Researcher: The target is a carboxymuconolactone decarboxylase family protein from an unclassified Bacillus.

Target sequence: MMERISLSDVGETRFQKLLGHCPDLLHDWSSLESTLYEKGKLSAELKEQVRRTLAFGNECPYCMAKGKPNDIQKVEEIGVAVTFAHLFVHNRSAIDDKMFHVLKQYWSEAEIVELCAYIGFISASQQLGFLFQLQAAE

Starting minibinder: NPEESSEEIDEIMREFIDILADPDVSLEDLERMRDYLQKMMKTHPDHLPLLLYMAKVIQRRIERVEAAQ

Modeller: All structures and shifts in binding described here are computed predictions, not measurements.

Researcher: What comes of changing the binder's D to N at position 10, P to E at position 49 and R to K at position 60?

Modeller: This mutant is predicted to bind more tightly and becomes the parent sequence. Binder E49 trades proline's contacts with target P61 and M64 for a salt bridge to R52. Binder N10 settles against target N91, while K60 only grazes the surface. The new charge pair plausibly helps, though no change is isolated.

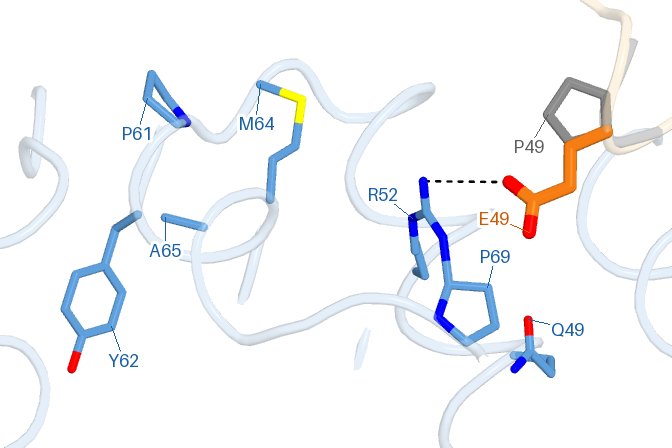
P to E at position 49 near target R52, with the old side chain gray, the new orange and target residues blue. In every panel, a dashed line is a polar contact in that particular model; the text follows the consensus of the predictions, so the two can differ.

Researcher: And F to I at position 16, I to L at position 17 and L to P at position 50?

Modeller: It comes out far behind in the prediction, with no reliable pose, so the parent sequence stays. The original residues touch target T83, K98, M99 and H86. Proline may distort the binder's third helix.

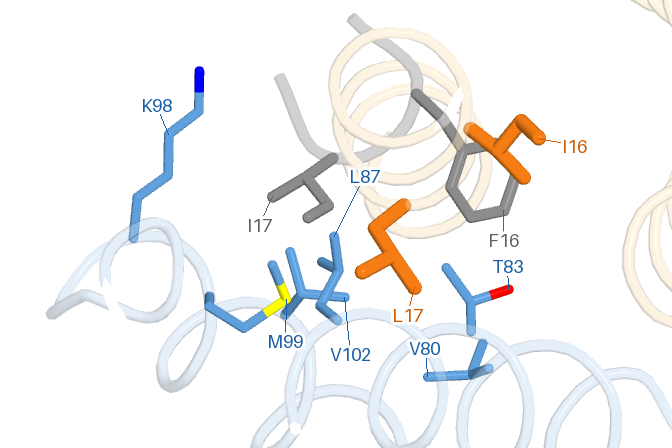
I to L at position 17 and F to I at position 16, near target T83 and M99.

Researcher: L to T at position 50, Y to N at position 53 and R to K at position 61?

Modeller: Predicted binding is much weaker. Binder N53 hydrogen-bonds to target G79 and T83 but loses tyrosine's contacts with Q49, V75, I78 and V82. Binder K61 keeps target Q105 but loses E76 and Y106, perhaps because lysine cannot bridge partners as arginine does.

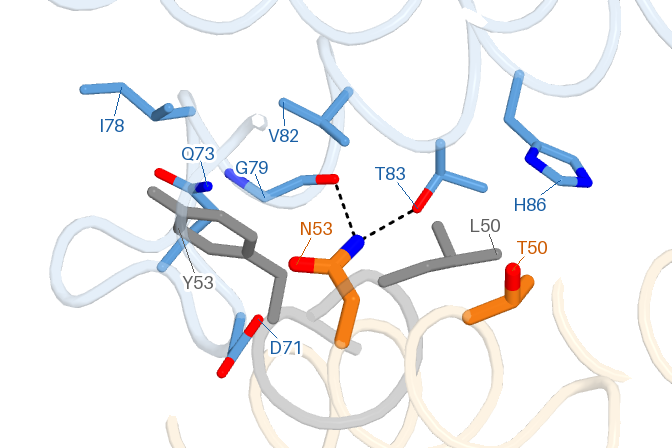
Y to N at position 53 and L to T at position 50, near target G79 and H86.

Researcher: M to Q at position 13, D to N at position 18 and R to I at position 64?

Modeller: This is a much poorer predicted binder. Its Q13 gains a hydrogen bond to target H86 but leaves T83. Salt bridges to target K98 and E76 both disappear, which may be the greater cost.

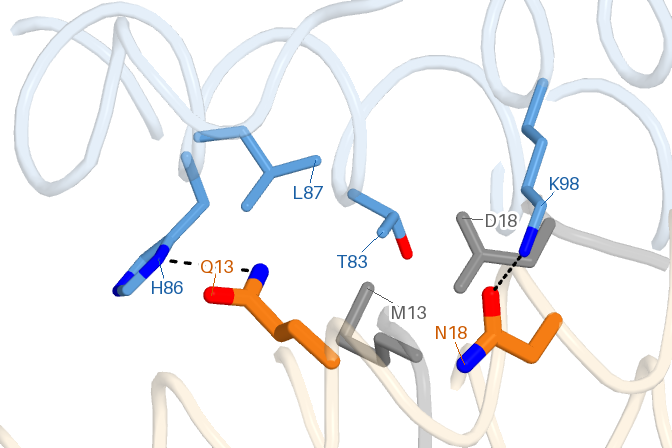
M to Q at position 13 and D to N at position 18, near target H86 and K98.

Researcher: How about I to V at position 17, D to A at position 18 and K to R at position 60?

Modeller: Predicted binding is about level, and the parent sequence stays. Valine keeps isoleucine's contacts with target K98 and M99, and arginine rests against I72 and E76. Binder D18's lost salt bridge seems dispensable, unless the other changes compensate.

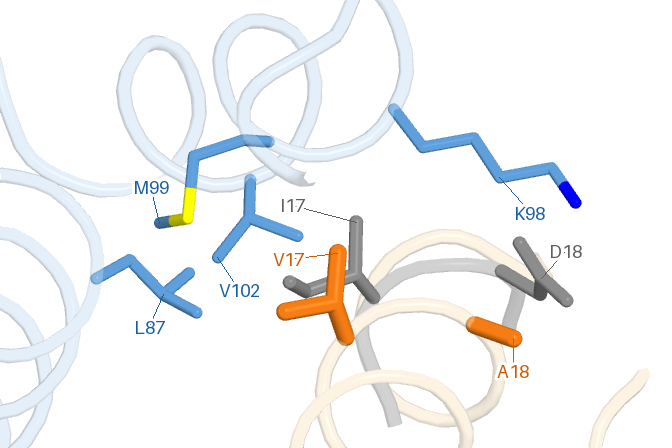
I to V at position 17 and D to A at position 18, near target K98 and M99.

Researcher: D to E at position 18, E to K at position 49 and V to S at position 57?

Modeller: It is predicted to bind far more weakly and cannot be placed reliably. Lysine could repel target R52, while serine would shrink valine's nonpolar contact with target E76, G79 and V80.

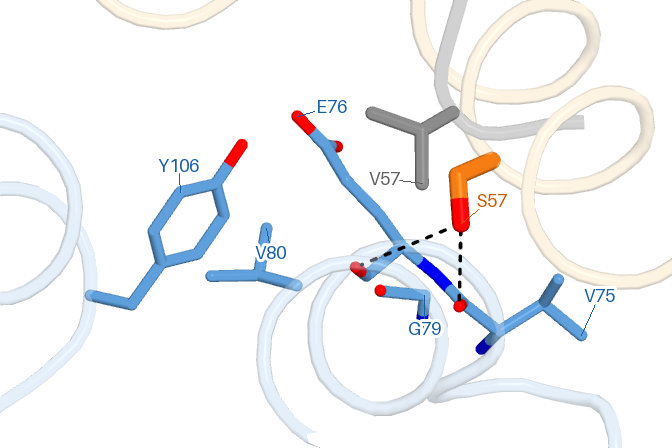
V to S at position 57, near target E76, G79 and V80.

Researcher: V to Q at position 57, K to I at position 60 and R to K at position 64?

Modeller: The prediction puts it far behind, its placement uncertain. Glutamine may fit poorly where valine meets target G79, and lysine may not reproduce arginine's pairing with target E76.

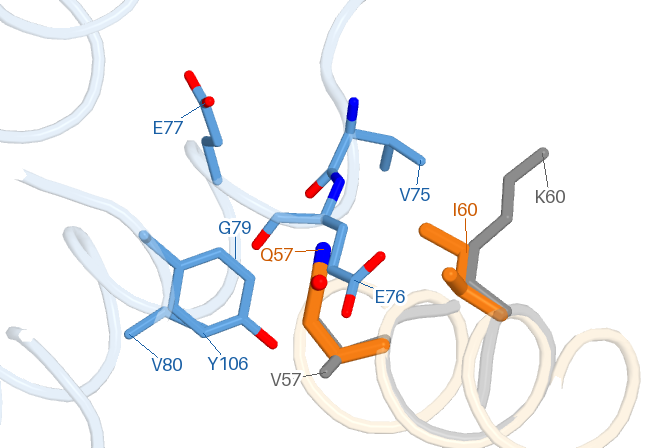
V to Q at position 57 and K to I at position 60, overlaid on the parent pose near target E76.

Researcher: H to Y at position 47, Y to H at position 53 and K to R at position 60?

Modeller: Predicted binding hardly moves, so none is kept. Binder Y47, in a loop, makes fuller contact with target H86. The smaller ring of binder H53 retains only target G79 and V82, so gains and losses may cancel.

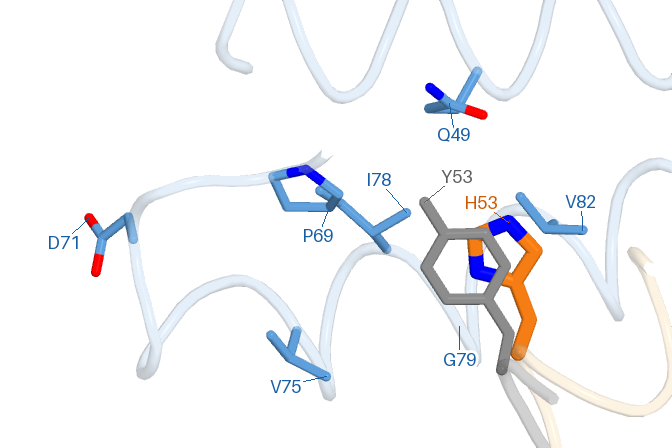
Y to H at position 53, near target G79 and V82.

Researcher: What about F to Y at position 16, M to Y at position 54 and R to M at position 64?

Modeller: A much poorer predicted binder results, and the pose shifts. Binder Y54 gains a hydrogen bond to target T83, but position 16 loses its packing there, and methionine cannot keep the salt bridge to target E76.

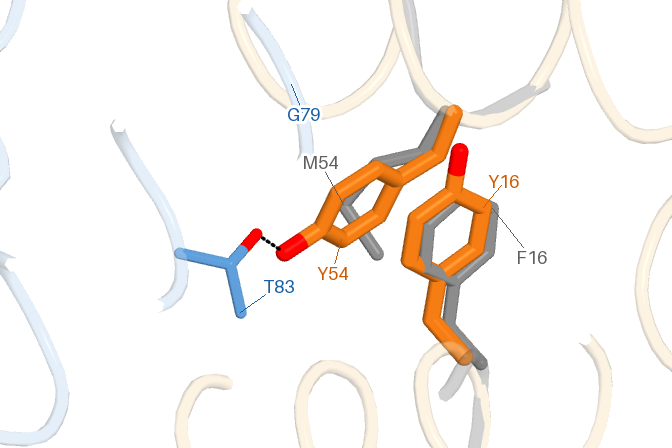
M to Y at position 54 and F to Y at position 16 near target T83, with the old binder overlaid on the new pose.

Researcher: M to S at position 13, Y to R at position 53 and M to Q at position 54?

Modeller: This mutant comes out ahead in the prediction and becomes the parent sequence. Binder R53 preserves tyrosine's hydrogen bond to target Q49 and packing against I78 and V82. Binder Q54 hydrogen-bonds to target T83, which methionine only brushes. The small S13 keeps just target L87, perhaps making room for its neighbours: binder I9 now touches target H86, while binder N10 and R14 hydrogen-bond to target H86 and N91, respectively.

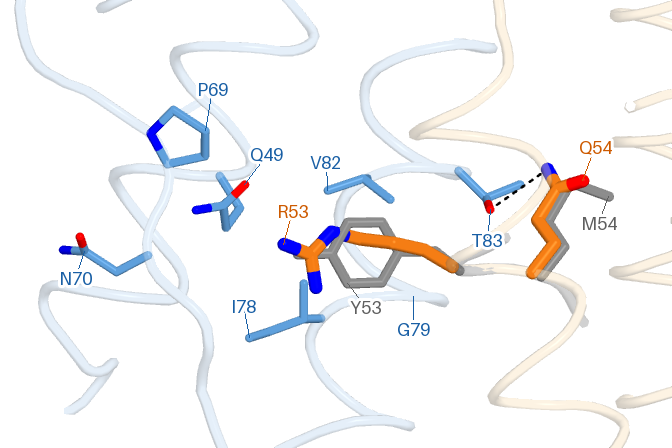
Y to R at position 53 and M to Q at position 54, near target Q49 and T83.

Researcher: N to K at position 10, A to T at position 21 and K to Y at position 56?

Modeller: Binding is predicted to be far weaker, with no dependable pose. Lysine may disrupt asparagine's hydrogen bonds to target H86 and H90, and the other changes add bulk beside target K98 and V75.

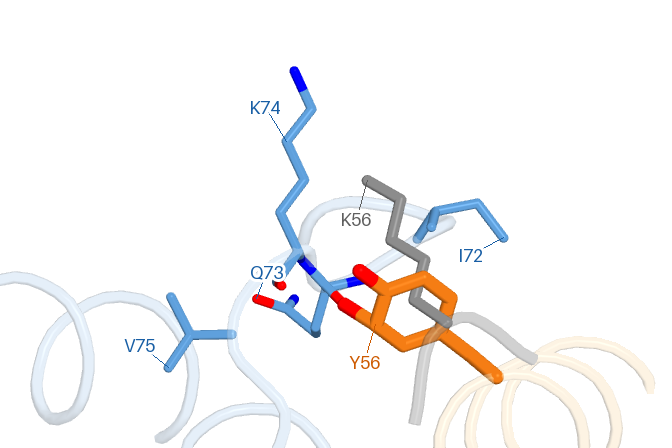
K to Y at position 56, near target V75.

Researcher: S to V at position 13, D to Q at position 18 and L to T at position 20?

Modeller: It falls far behind in the prediction, and its contacts are unresolved. Threonine may cover target V102 less well than leucine, and neutral glutamine cannot form a salt bridge with target K98.

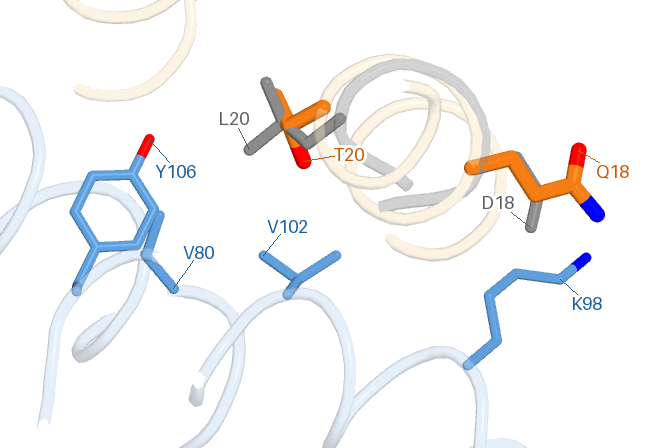
L to T at position 20 and D to Q at position 18, overlaid on the parent pose near target V102 and K98.

Researcher: I to A at position 9, S to T at position 13 and I to P at position 17?

Modeller: That is a far poorer predicted binder, without a trustworthy pose. Proline probably disturbs the first helix where it meets target T83 and M99, and alanine offers target H86 less surface.

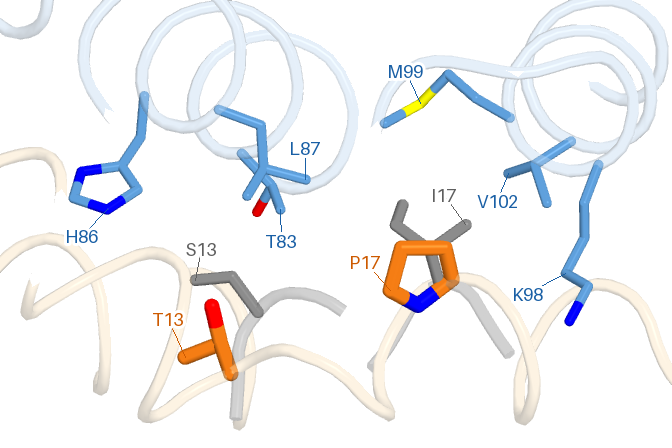
I to P at position 17 and S to T at position 13, overlaid on the parent pose near target L87 and M99.

Researcher: And N to Q at position 10, L to Y at position 20 and A to Y at position 21?

Modeller: It is predicted to bind much more weakly. No clear arrangement emerges, but two bulky rings may crowd target V102 and K98, where leucine and alanine fit.

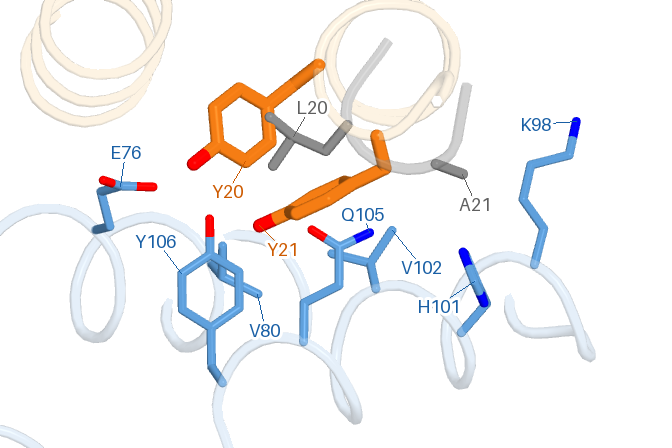
A to Y at position 21 and L to Y at position 20, overlaid on the parent pose near target K98 and V102.

Researcher: F to K at position 16, H to M at position 47 and V to F at position 57?

Modeller: The prediction leaves it far behind and uncertainly placed. A charge replaces the ring against target T83, while phenylalanine may be too large beside target G79.

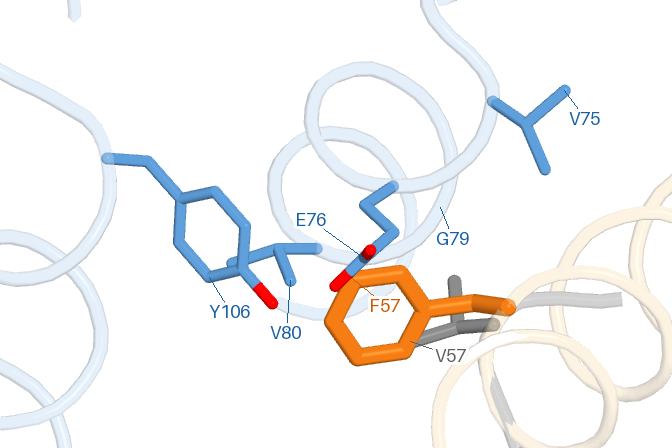
V to F at position 57, overlaid on the parent pose near target E76 and G79.

Researcher: N to Y at position 10, S to I at position 13 and V to N at position 57?

Modeller: Predicted binding is much weaker. Binder I13 adds packing, and N57 hydrogen-bonds to target E76 and Y106. Those gains apparently cannot offset losing hydrogen bonds to target H86, H90 and N91 and the salt bridge to R52.

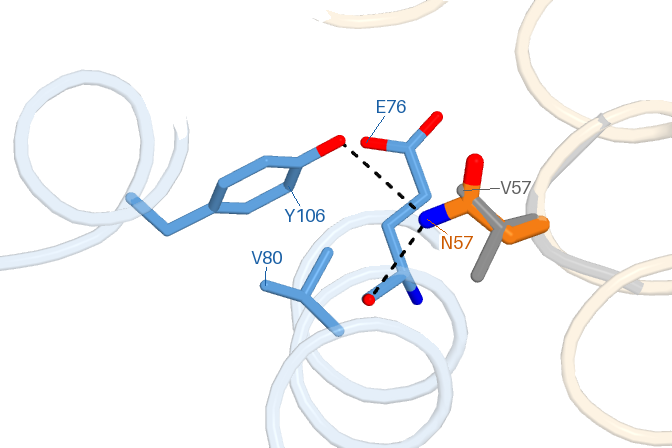
V to N at position 57 near target E76 and Y106, with the old binder overlaid on the new pose.

Researcher: N to T at position 10, I to V at position 17 and R to H at position 53?

Modeller: This one comes out behind in the prediction, though less severely. Threonine keeps the hydrogen bond to target H86 but not H90. Valine swaps target T83 for K98, and histidine loses target Q49. Similar changes at 17 and 53 are tolerated earlier, so position 10 or the altered context may matter.

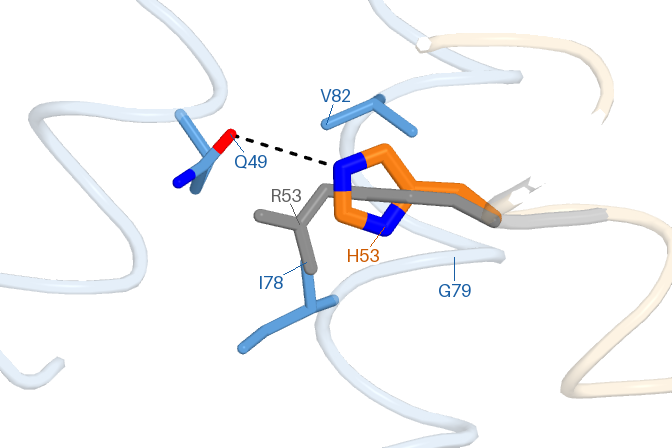
R to H at position 53 near target Q49 and I78, with the old binder overlaid on the new pose.

Researcher: N to Y at position 10, F to S at position 16 and R to Y at position 64?

Modeller: It is a much poorer predicted binder. Its Y10 lies against target L87, H90 and N91 without asparagine's hydrogen bonds. Binder positions 16 and 64 let go of target T83 and E76, and new bonds elsewhere seem insufficient.

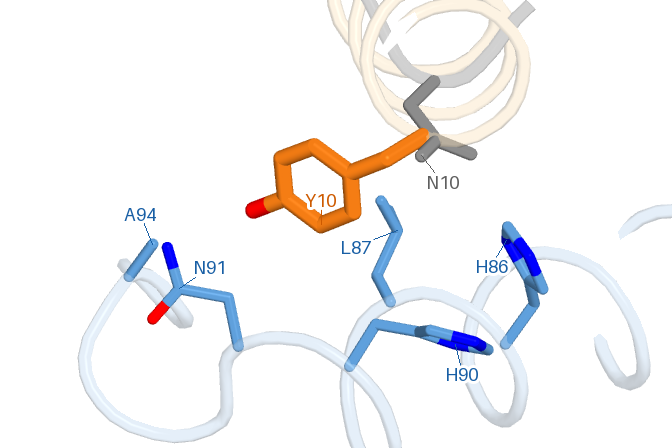
N to Y at position 10, near target H86, H90 and N91.

Researcher: N to Y at position 10, V to Y at position 57 and K to D at position 60?

Modeller: It is predicted to bind far more weakly. The pose shifts, with binder Y10 moving to target A94, D96 and M99, and binder Y57 and D60 reaching target K74. The large rings may force this rearrangement, which costs contacts with target H86 and H90.

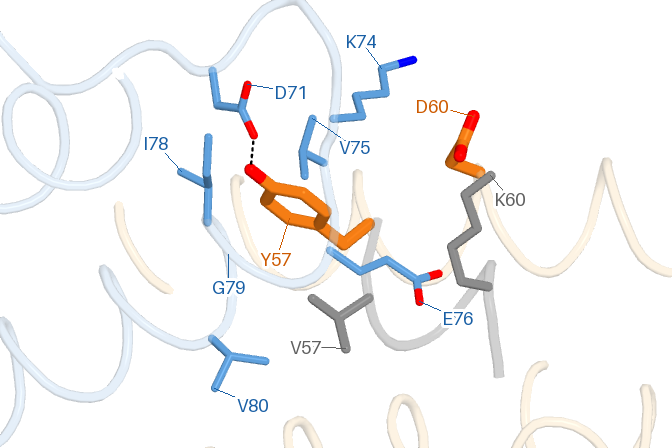
V to Y at position 57 and K to D at position 60, near target K74 and E76.

Researcher: Which design is best overall?

Modeller: The last parent sequence, a far better predicted binder than the start, carries N10, S13, E49, R53, Q54 and K60: NPEESSEEINEISREFIDILADPDVSLEDLERMRDYLQKMMKTHPDHLELLLRQAKVIQKRIERVEAAQ

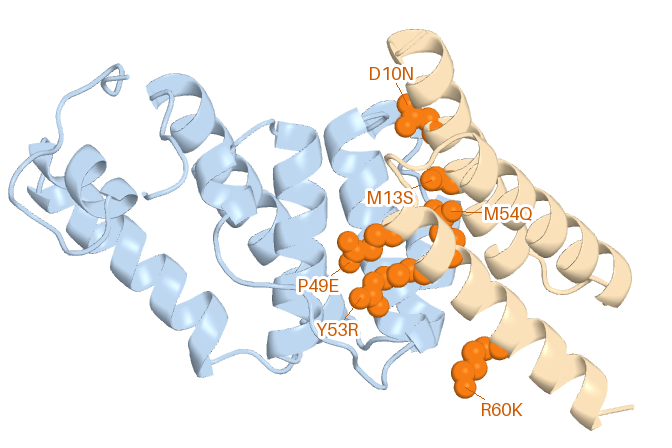
The final complex, with the target pale blue, the binder pale orange and side chains differing from the start as orange spheres.

Researcher: What does this target want from a binder?

Modeller: Changes come in groups, so individual roles are inferred. On the binder's first helix, the predictions favor asparagine at 10 to hydrogen-bond with target H86 and H90, a small residue at 13, and nonpolar F16, I17 and L20 against target T83, M99 and V102.

On the third helix, they favor an acid at 49 for target R52, a long hydrogen-bonding side chain at 53 for target Q49, and glutamine at 54 for target T83. Compact valine suits 57, beside target G79, and arginines at 61 and 64 pair with target E76. They disfavor proline within these helices, bulky rings at 10, 20, 21 or 57, polar replacements at 16 or 57, and giving up the salt bridges to target E76.